The target is acyl-CoA thioester hydrolase from Panacagrimonas.

Target sequence: MTAPPCREEFRYFCRLDTRWGDVDSMGHINNAKFITYDEQARTDYIEERQTAAGLTGPNFILARICCDFLQQLRHPSQIDYGMRITRIGRSSMETQGAIFVGDRCHSRTQGVVVWFDYKTQKTMPIPESVRRSVVDFEIVKPAE

Starting minibinder sequence: GKEVVERTVWLTQRELEKYLERLIEAAVRRNPGELLRYRVDIDILASDGDEVLFRVRIEFEFA

Backbone model:
């Protein structure tokens, strides 16, 4: 049983404006576009944490994403896309994303990213400095 | 209703999420009900230069 995410659980937000090209014939944002919104927030979040840790990337790949659509999102909207890490393993992180318009949560995602060396195409351990950067950043501390 | 789509495809890393978007758009177009959730699982099967052989499985649940 899962309650909708609360805005207060998130420190990181990416502001996104909806676009007419994202709208279906009913005036709602096409649900397929939400994977792209999540990708933007996820990538920016991780790049910021890596930069804070003195590293550069990319160093991860998406392994799983689940999206629940809680309310329809209409254009035009200014959305705040919250992104946080809920668990940090040896080579993986579990993510939670959420679309907010004001305090209303319109969708949520749960994802898994795996630290990954693009040149060798192999998983790699999360650098300790990145782990510390994420843990220090998050309001609700990720499970380790 | 439920639908499952599975594809095995050579893509670059940059192409992956746009490809997923296309699969989801197609599923939404095929189904009259409202999309309630989806779950994507991605496996890496092989690589050759900048291309990766992905196995993508998407489970959809429609109203």
């Amino acid at each position: 049983m899962t309650a909708p995410p609360c805005r207060e659980e998130f420190r990181y937000f990416c502001r996104l404006d909806t676009r007419w090209g994202d709208v279906d014939s009913m005036g709602h944002i096409n649900n397929a576009k939400f994977i792209t919104y999540d990708e933007q927030a996820r990538t920016d979040y991780i790049e910021e944490r890596q930069t804070a840790a003195g590293l550069t990337g990319p160093n991860f790949i998406l392994a799983r994403i689940c999206c629940d659509f809680l309310q329809q999102l209409r254009h035009p909207s200014q959305i705040d896309y919250g992104m946080r890490i809920t668990r940090i393993g040896r080579s993986s992180m579990e993510t939670q994303g959420a679309i907010f318009v004001g305090d209303r949560c319109h969708s949520r995602t749960q994802g898994v990213v795996v630290w990954f060396d693009y040149k060798t195409q192999k998983t790699m351990p999360i650098p300790e400095s990145v782990r510390r950067s994420v843990v220090d950043f998050e309001i609700v501390k990720p499970a380790e | 209703g439920k639908e499952v789509v599975e594809r095995t495809v050579w893509l670059t890393q940059r192409e992956l999420e746009k490809y997923l978007e296309r699969l989801i758009e197609a599923a939404v177009r095929r189904n009259p009900g409202e999309l309630l959730r989806y779950r994507v699982d991605i496996d890496i099967l092989a690589s050759d230069g900048d291309e990766v052989l992905f196995r993508v499985r998407i489970e959809f649940e429609f109203a």

Every structure and effect described here comes from a computed prediction of the interface, not from measurement.

## Trial 1: Position 54

Is Phe54→Trp bad news for the binding of the starting design, our first incumbent?

No, it is predicted to be neither good nor bad. Phe54, on the binder's third strand, has no steady contact with the target, and the larger tryptophan only grazes target Ile61. The extra bulk seems to add little, and the incumbent stays.

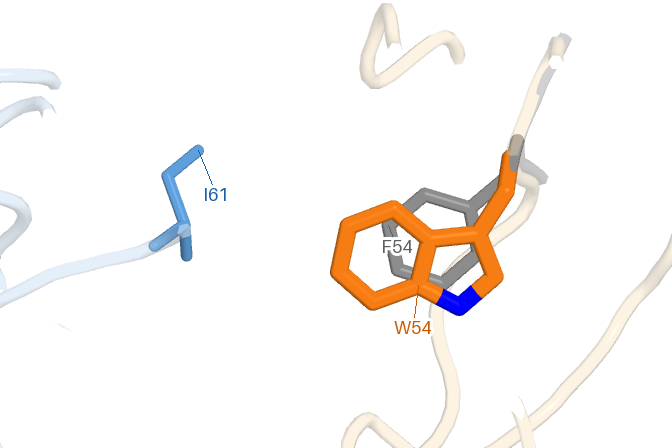
Phe54→Trp beside target Ile61, with the old side chain in gray, the new one in orange and the target in blue. Dashes in these pictures mark polar contacts in a single prediction; a bond that most other predictions lack is treated as absent in the text.

## Trial 2: Shorter polar side chains

Would the Glu17→Asp/Glu34→Asp/Arg39→Asn variant bind less well than the incumbent?

No, it is predicted to bind about as well, and it is not kept. On the binder's helix, Asp17 preserves the salt bridge to target Arg42. Binder residue 34, in a loop, loses its hydrogen bond to target Gln72, and residue 39, on the second strand, loosens against target Cys66. Neither contact appears essential.

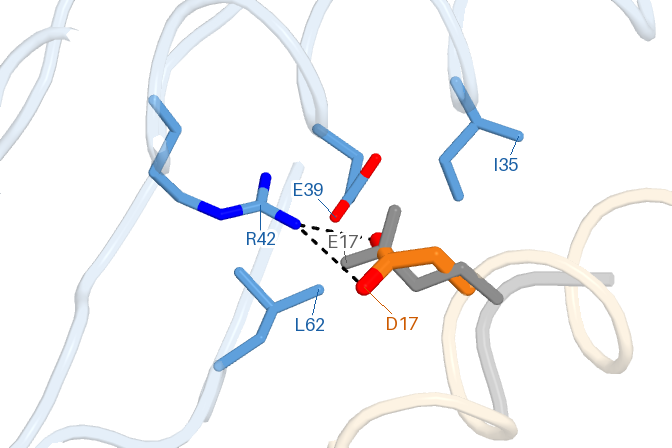
Glu17→Asp with target Ile35, Glu39, Arg42 and Leu62.

## Trial 3: Lysine at 20

What does Leu20→Lys do to the binder's affinity?

It lowers predicted affinity sharply, so the leucine stays. Leu20 rests on target Ile35 from the binder's helix, whereas lysine merely brushes target Leu62. The salt bridge from binder Glu17 to target Arg42 also disappears, along with some packing elsewhere. A charge is probably unwelcome on this hydrophobic patch.

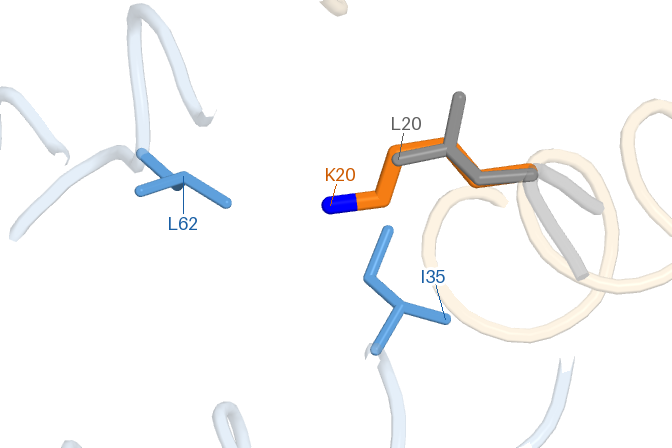
Leu20→Lys with target Ile35 and Leu62.

## Trial 4: Positions 24, 35 and 42

If the incumbent acquired Ile24→Leu/Leu35→Arg/Ile42→Phe, which way would binding move?

Steeply downward, by the prediction. In the incumbent, Ile24 lies against target Ala32 and Ile35, Leu35 against target Phe69, and Ile42 against target Leu62 and Ala63. The variant cannot be placed reliably on the target and is dropped. Added charge or altered shape could spoil this nonpolar packing, but no single edit can be blamed.

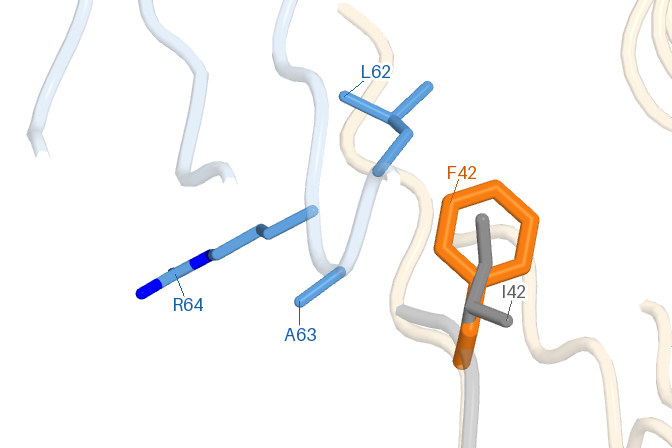
Ile42→Phe with target Leu62, Ala63 and Arg64.

## Trial 5: Position 36

May I ask whether Leu36→Ala is bad news for binding?

It is neither good nor bad in the prediction, and the incumbent stands. This residue of the binder's second strand forms a backbone hydrogen bond with target Phe69, and alanine forms it too. Strands pair through their main chains, which likely explains why the side chain can shrink.

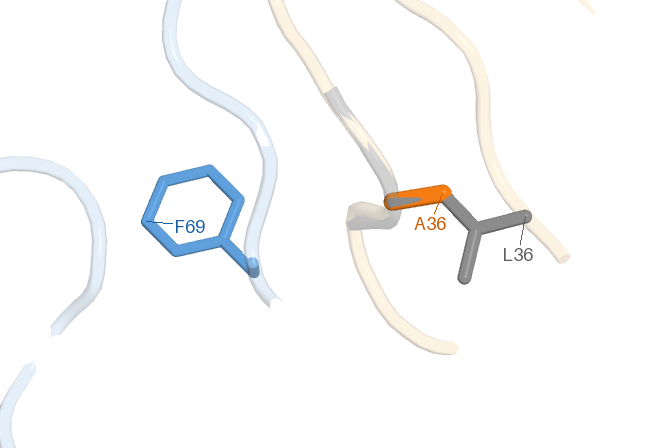
Leu36→Ala beside target Phe69.

## Trial 6: Position 40

Would the Val40→Ile variant bind less well than the incumbent?

No, modelled binding is about the same, so valine remains. Both residues pack against target Ile65 and hydrogen-bond to its backbone. Both are also β-branched and well suited to a strand, and the extra carbon finds no new partner.

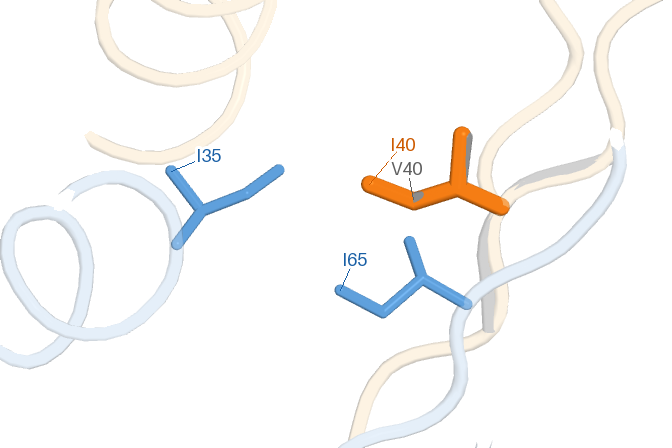
Val40→Ile with target Ile35 and Ile65.

## Trial 7: Position 21

What does Glu21→Asp do to affinity?

It lowers the computed affinity and is discarded. From the binder's helix, Glu21 packs against target Ala32 and Lys33, forms a salt bridge with that lysine and hydrogen-bonds to target Thr36. Aspartate manages only a light touch on Ala32. The charge is unchanged, so reach seems to matter here.

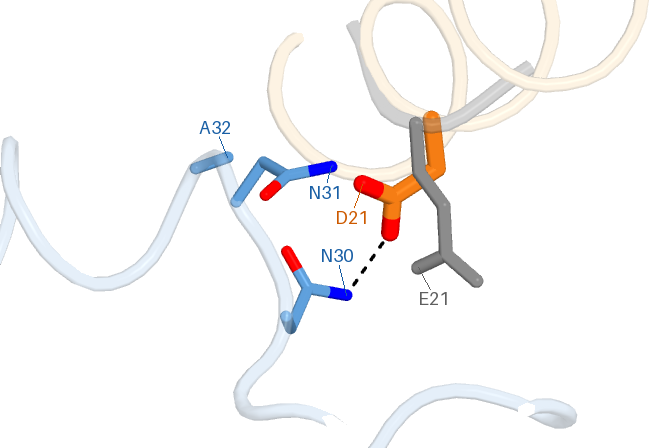
Glu21→Asp with target Asn30, Asn31 and Ala32, the old binder laid onto the new pose.

## Trial 8: Positions 20, 25 and 40

Suppose the incumbent took on Leu20→Phe/Glu25→Lys/Val40→Tyr: where would binding go?

Far downward, according to the prediction, so none of the edits is kept. Binder Leu20, Glu25 and Val40 originally touch target Ile35, Ala32 and Ile65, respectively. The variant has no dependable bound arrangement. The aromatic rings may crowd the interface, though the charge reversal could also contribute.

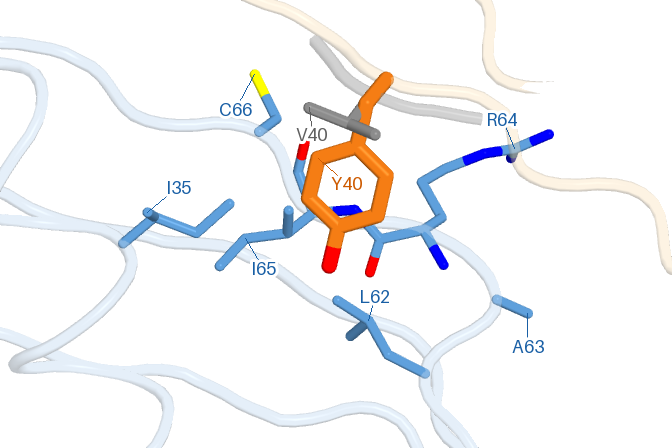
Val40→Tyr with target Ile35 and Leu62 through Cys66, the variant laid onto the earlier design's pose.

## Trial 9: Position 54 again

Is Phe54→Ile bad news for binding?

Yes, predicted binding weakens, and phenylalanine stays. Neither residue holds a steady contact with the target, so direct contacts do not explain the loss, but the binder sits differently. Since tryptophan is tolerated, an aromatic ring here may help support the binder's own shape.

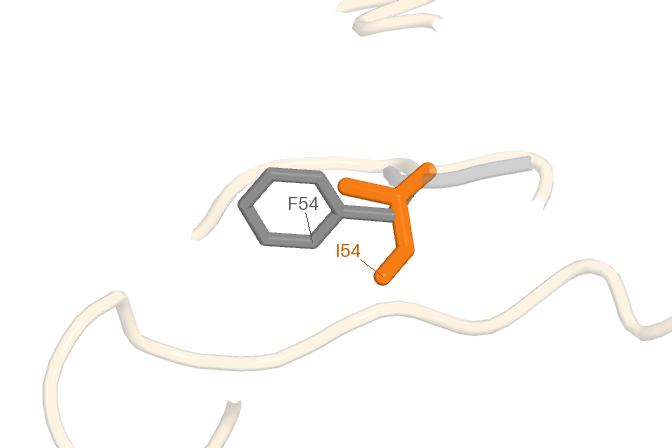
Phe54→Ile, the old binder laid onto the new pose, with no target residue close enough to draw.

## Trial 10: Charge reversals

Would the Glu21→Lys/Glu34→Lys/Arg37→Glu variant bind less well than the incumbent?

Yes, it is expected to bind much less well, and it is set aside. In the incumbent, Glu21 pairs with target Lys33, Arg37 pairs with target Asp68, and Glu34 hydrogen-bonds to target Gln72. The variant's placement is too uncertain to read. Turning salt bridges into like-charge pairs is a plausible cause, though the edits' shares cannot be separated.

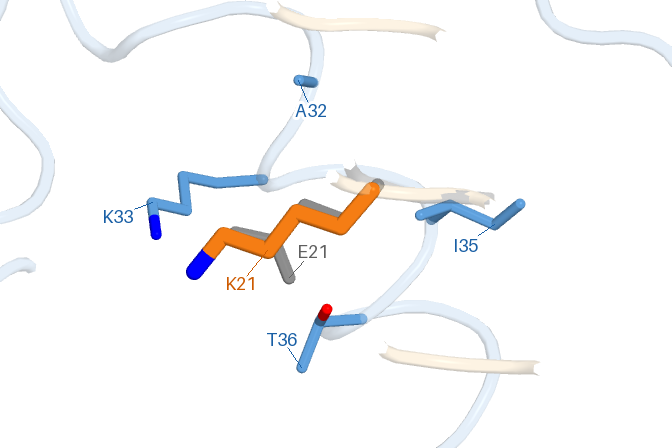
Glu21→Lys with target Ala32, Lys33, Ile35 and Thr36, the variant laid onto the earlier design's pose.

## Trial 11: Isoleucine at 20

What does Leu20→Ile do to affinity?

Nothing meaningful: predicted affinity holds steady, and the incumbent is unchanged. Isoleucine leans on target Ile35 as leucine does. Set beside the lysine trial, this suggests that the site needs a medium-sized hydrophobic group and cares less about its branching.

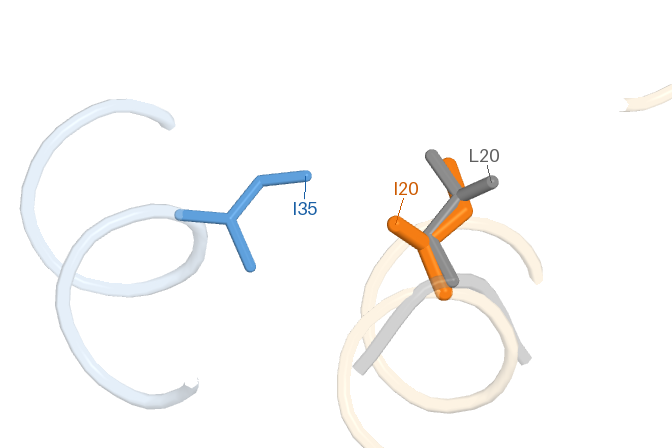
Leu20→Ile beside target Ile35.

## Trial 12: Position 38

If the incumbent acquired Tyr38→Phe, which direction would binding move?

Upward, the prediction says, and this variant becomes the incumbent. On the binder's second strand, Phe38 keeps the backbone bond to target Cys67 and the packing against Cys67 and Phe69, and adds contact with target Ile35. Binder Leu35 also reaches target Asn31. Without its hydroxyl, the ring probably suits these largely nonpolar surroundings better.

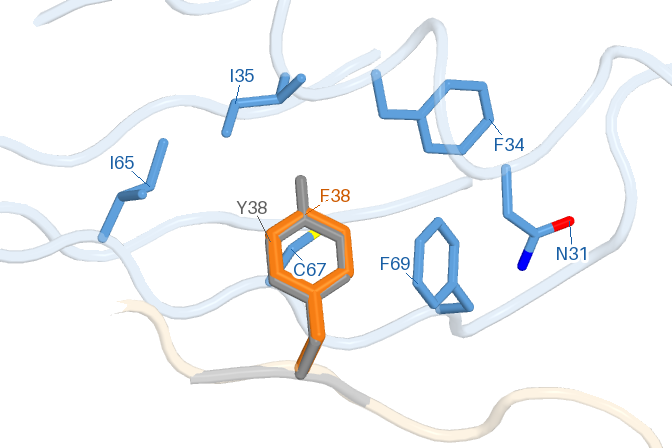
Tyr38→Phe with target Asn31, Phe34, Ile35, Ile65, Cys67 and Phe69.

## Trial 13: Position 13

Might Gln13→Ala be bad news for binding?

No, it is good news for predicted binding, and Ala13 joins Phe38 in the incumbent. This helix position trades a hydrogen bond to target Tyr118 for packing against it. Binder Arg14, Glu17 and Glu21 gain contact with target Tyr118, Leu62 and Ile35, respectively, while binder Ser47 loses a hydrogen bond to target Gln121. The small side chain may let the helix settle closer.

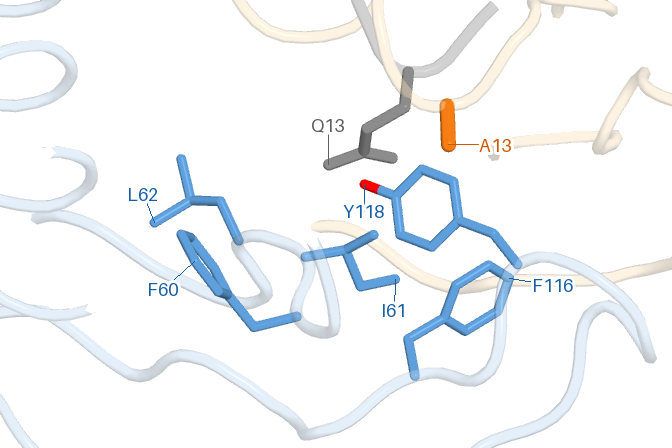
Gln13→Ala with target Phe60, Ile61, Leu62, Phe116 and Tyr118.

## Trial 14: Positions 28, 39 and 52

Would the Val28→Ile/Arg39→Glu/Val52→Leu variant bind less well than the incumbent?

No, it is predicted to bind better, and all three edits are carried forward. Binder Arg39 sits near the like charge of target Arg64, whereas glutamate forms a salt bridge with it. On the binder's helix, Ile28 reaches target Asn31 and Ala32, where valine has no steady contact. On its third strand, Leu52 turns a faint touch on target Phe116 and Gln121 into packing. Each change could help, but none is tested alone.

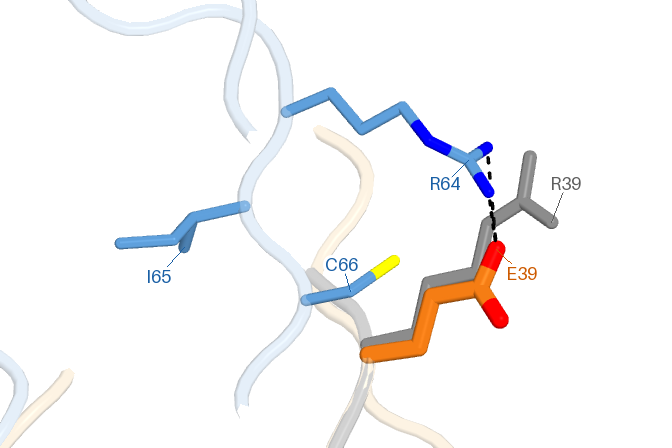
Arg39→Glu with target Arg64, Ile65 and Cys66.

## Trial 15: Positions 14, 51 and 60

What does Arg14→Lys/Glu51→Leu/Phe60→Leu do to affinity?

Computed affinity stays level, and the edits are not adopted. Binder positions 14 and 60 have no steady target contact before or after, and position 51 only skims target Gln121 with either side chain. These sites seem too peripheral for the changes to matter.

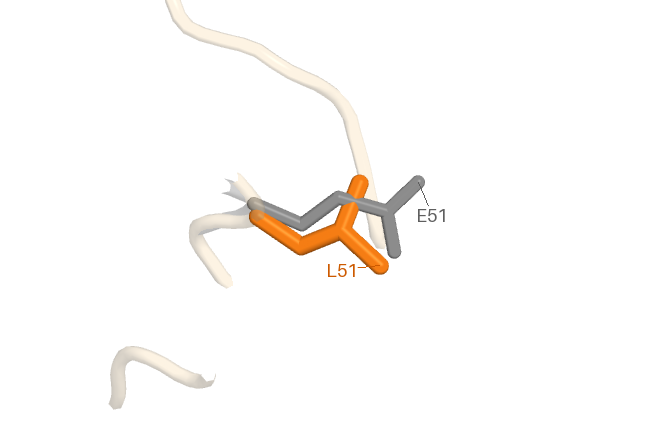
Glu51→Leu, with no target residue near enough to draw.

## Trial 16: Positions 17, 24 and 47

Were the incumbent to acquire Glu17→Leu/Ile24→Tyr/Ser47→Met, where would binding move?

A long way down in the prediction, so the incumbent holds. Leu17 touches target Ile35 and Glu39 but cannot form the salt bridge to target Arg42. Tyr24 still meets target Ala32 and Ile35, and Met47 rests on target Gln121, yet binder Glu21 loses its packing against the target's helix. The missing bridge or crowding by tyrosine could be responsible.

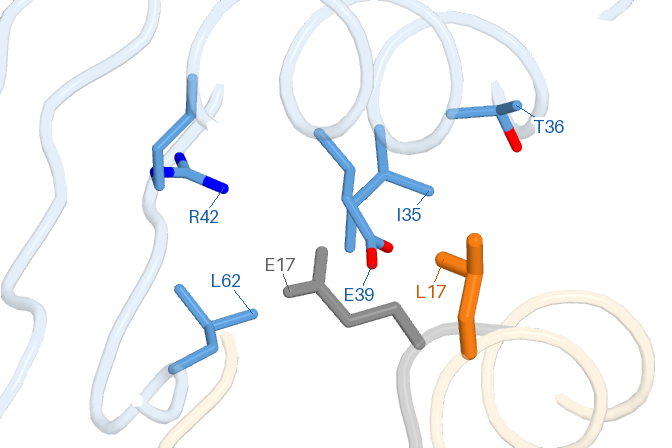
Glu17→Leu with target Ile35, Thr36, Glu39, Arg42 and Leu62.

## Trial 17: Position 47

May I ask if Ser47→Arg is bad news for binding?

No, the predicted effect is neutral, and serine remains. Ser47, on the binder's second strand, hardly reaches target Gln121. Arginine packs against target Gln121 and Lys122 but brings its positive charge close to that lysine, so added contact and repulsion may cancel.

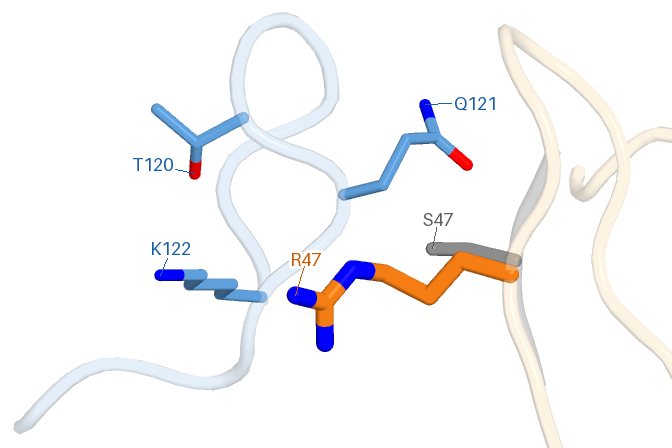
Ser47→Arg with target Thr120, Gln121 and Lys122.

## Trial 18: Position 17

Would the Glu17→Lys variant bind less well than the incumbent?

Yes, far less well as modelled, and it is rejected. Binder Glu17 bridges to target Arg42 while lying near the like charge of target Glu39. Lysine pairs with that glutamate instead, giving up target Arg42 and Leu62, and binder Glu21 and Ile28 lose some packing. With aspartate tolerated in an earlier variant, the likely need is an acid facing Arg42, which a different salt bridge does not replace.

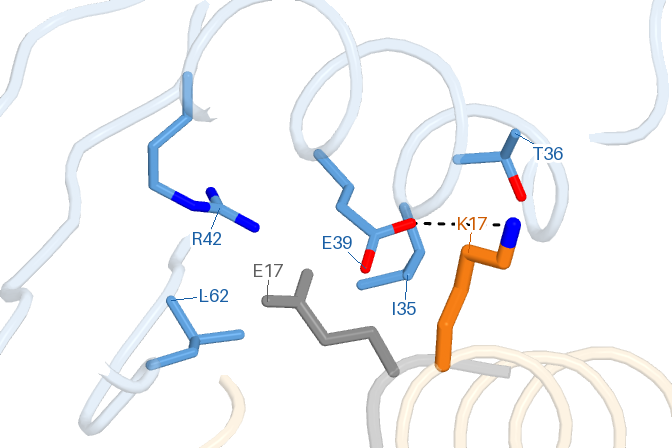
Glu17→Lys with target Ile35, Thr36, Glu39, Arg42 and Leu62.

## Trial 19: Position 16

What does Leu16→Arg do to affinity?

It lowers predicted affinity, so leucine is retained. Leu16, on the binder's helix, lies against target Ile61. Arginine shifts to target Leu62 and hydrogen-bonds to its backbone, while binder Glu17 and Leu52 lose contact with target Leu62 and Phe116, respectively. New hydrogen bonds here and elsewhere apparently do not repay the lost hydrophobic packing.

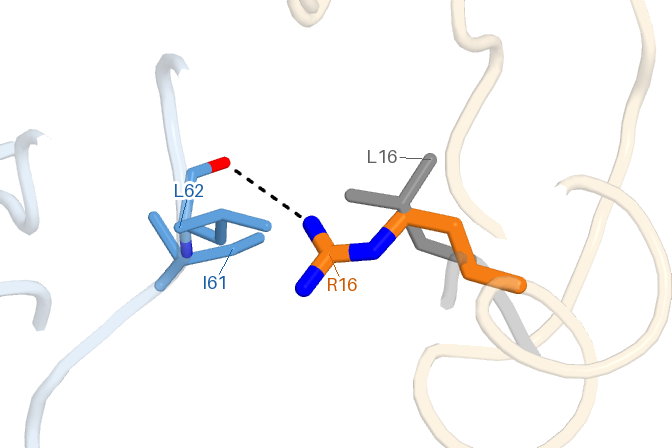
Leu16→Arg with target Ile61 and Leu62.

## The resulting design

Which design comes out best?

The incumbent from trial 14, carrying Gln13→Ala/Val28→Ile/Tyr38→Phe/Arg39→Glu/Val52→Leu. It is predicted to bind far better than the start, and its interface is modelled with confidence.

Final sequence: GKEVVERTVWLTARELEKYLERLIEAAIRRNPGELLRFEVDIDILASDGDELLFRVRIEFEFA

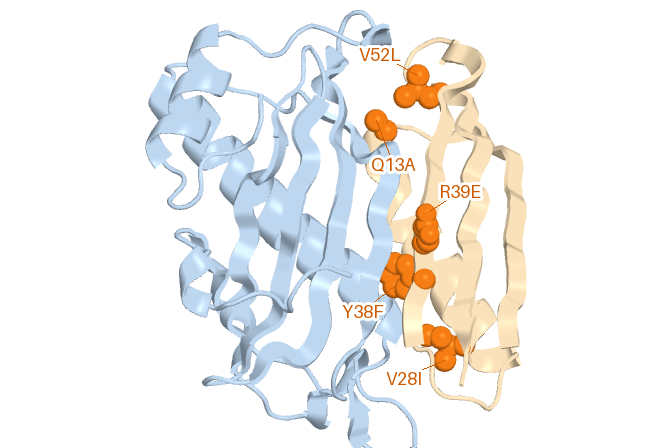
The whole final complex, with the target in pale blue, the binder in pale orange and the side chains that differ from the start as orange spheres.

## What does this target want from a binder?

The predictions favor a strand that pairs with the target's strand, with binder residues 36, 38, 40 and 42 bonding to the backbone of target Phe69, Cys67, Ile65 and Ala63. Position 36 tolerates alanine, 38 prefers phenylalanine to tyrosine, and 40 accepts valine or isoleucine. The best design also matches charges along this strand: binder Arg37 faces target Asp68, and binder Glu39 and Asp41 face target Arg64.

On the binder's helix, the predictions favor alanine at 13 against target Tyr118, leucine at 16 against target Ile61, and leucine or isoleucine at 20 against target Ile35. They also favor an acid at 17 for target Arg42, and glutamate's full length at 21 for target Lys33 and Thr36. Binder Ile28 and Leu52 extend the packing, although their predicted benefit is seen only together with binder Glu39.

The predictions argue against positive charge at binder positions 16, 17 and 20, a shorter acid at 21, and isoleucine in place of the aromatic ring at 54. Aromatic bulk at 20, 24, 40 or 42 also calls for caution, though that evidence comes only from combined edits.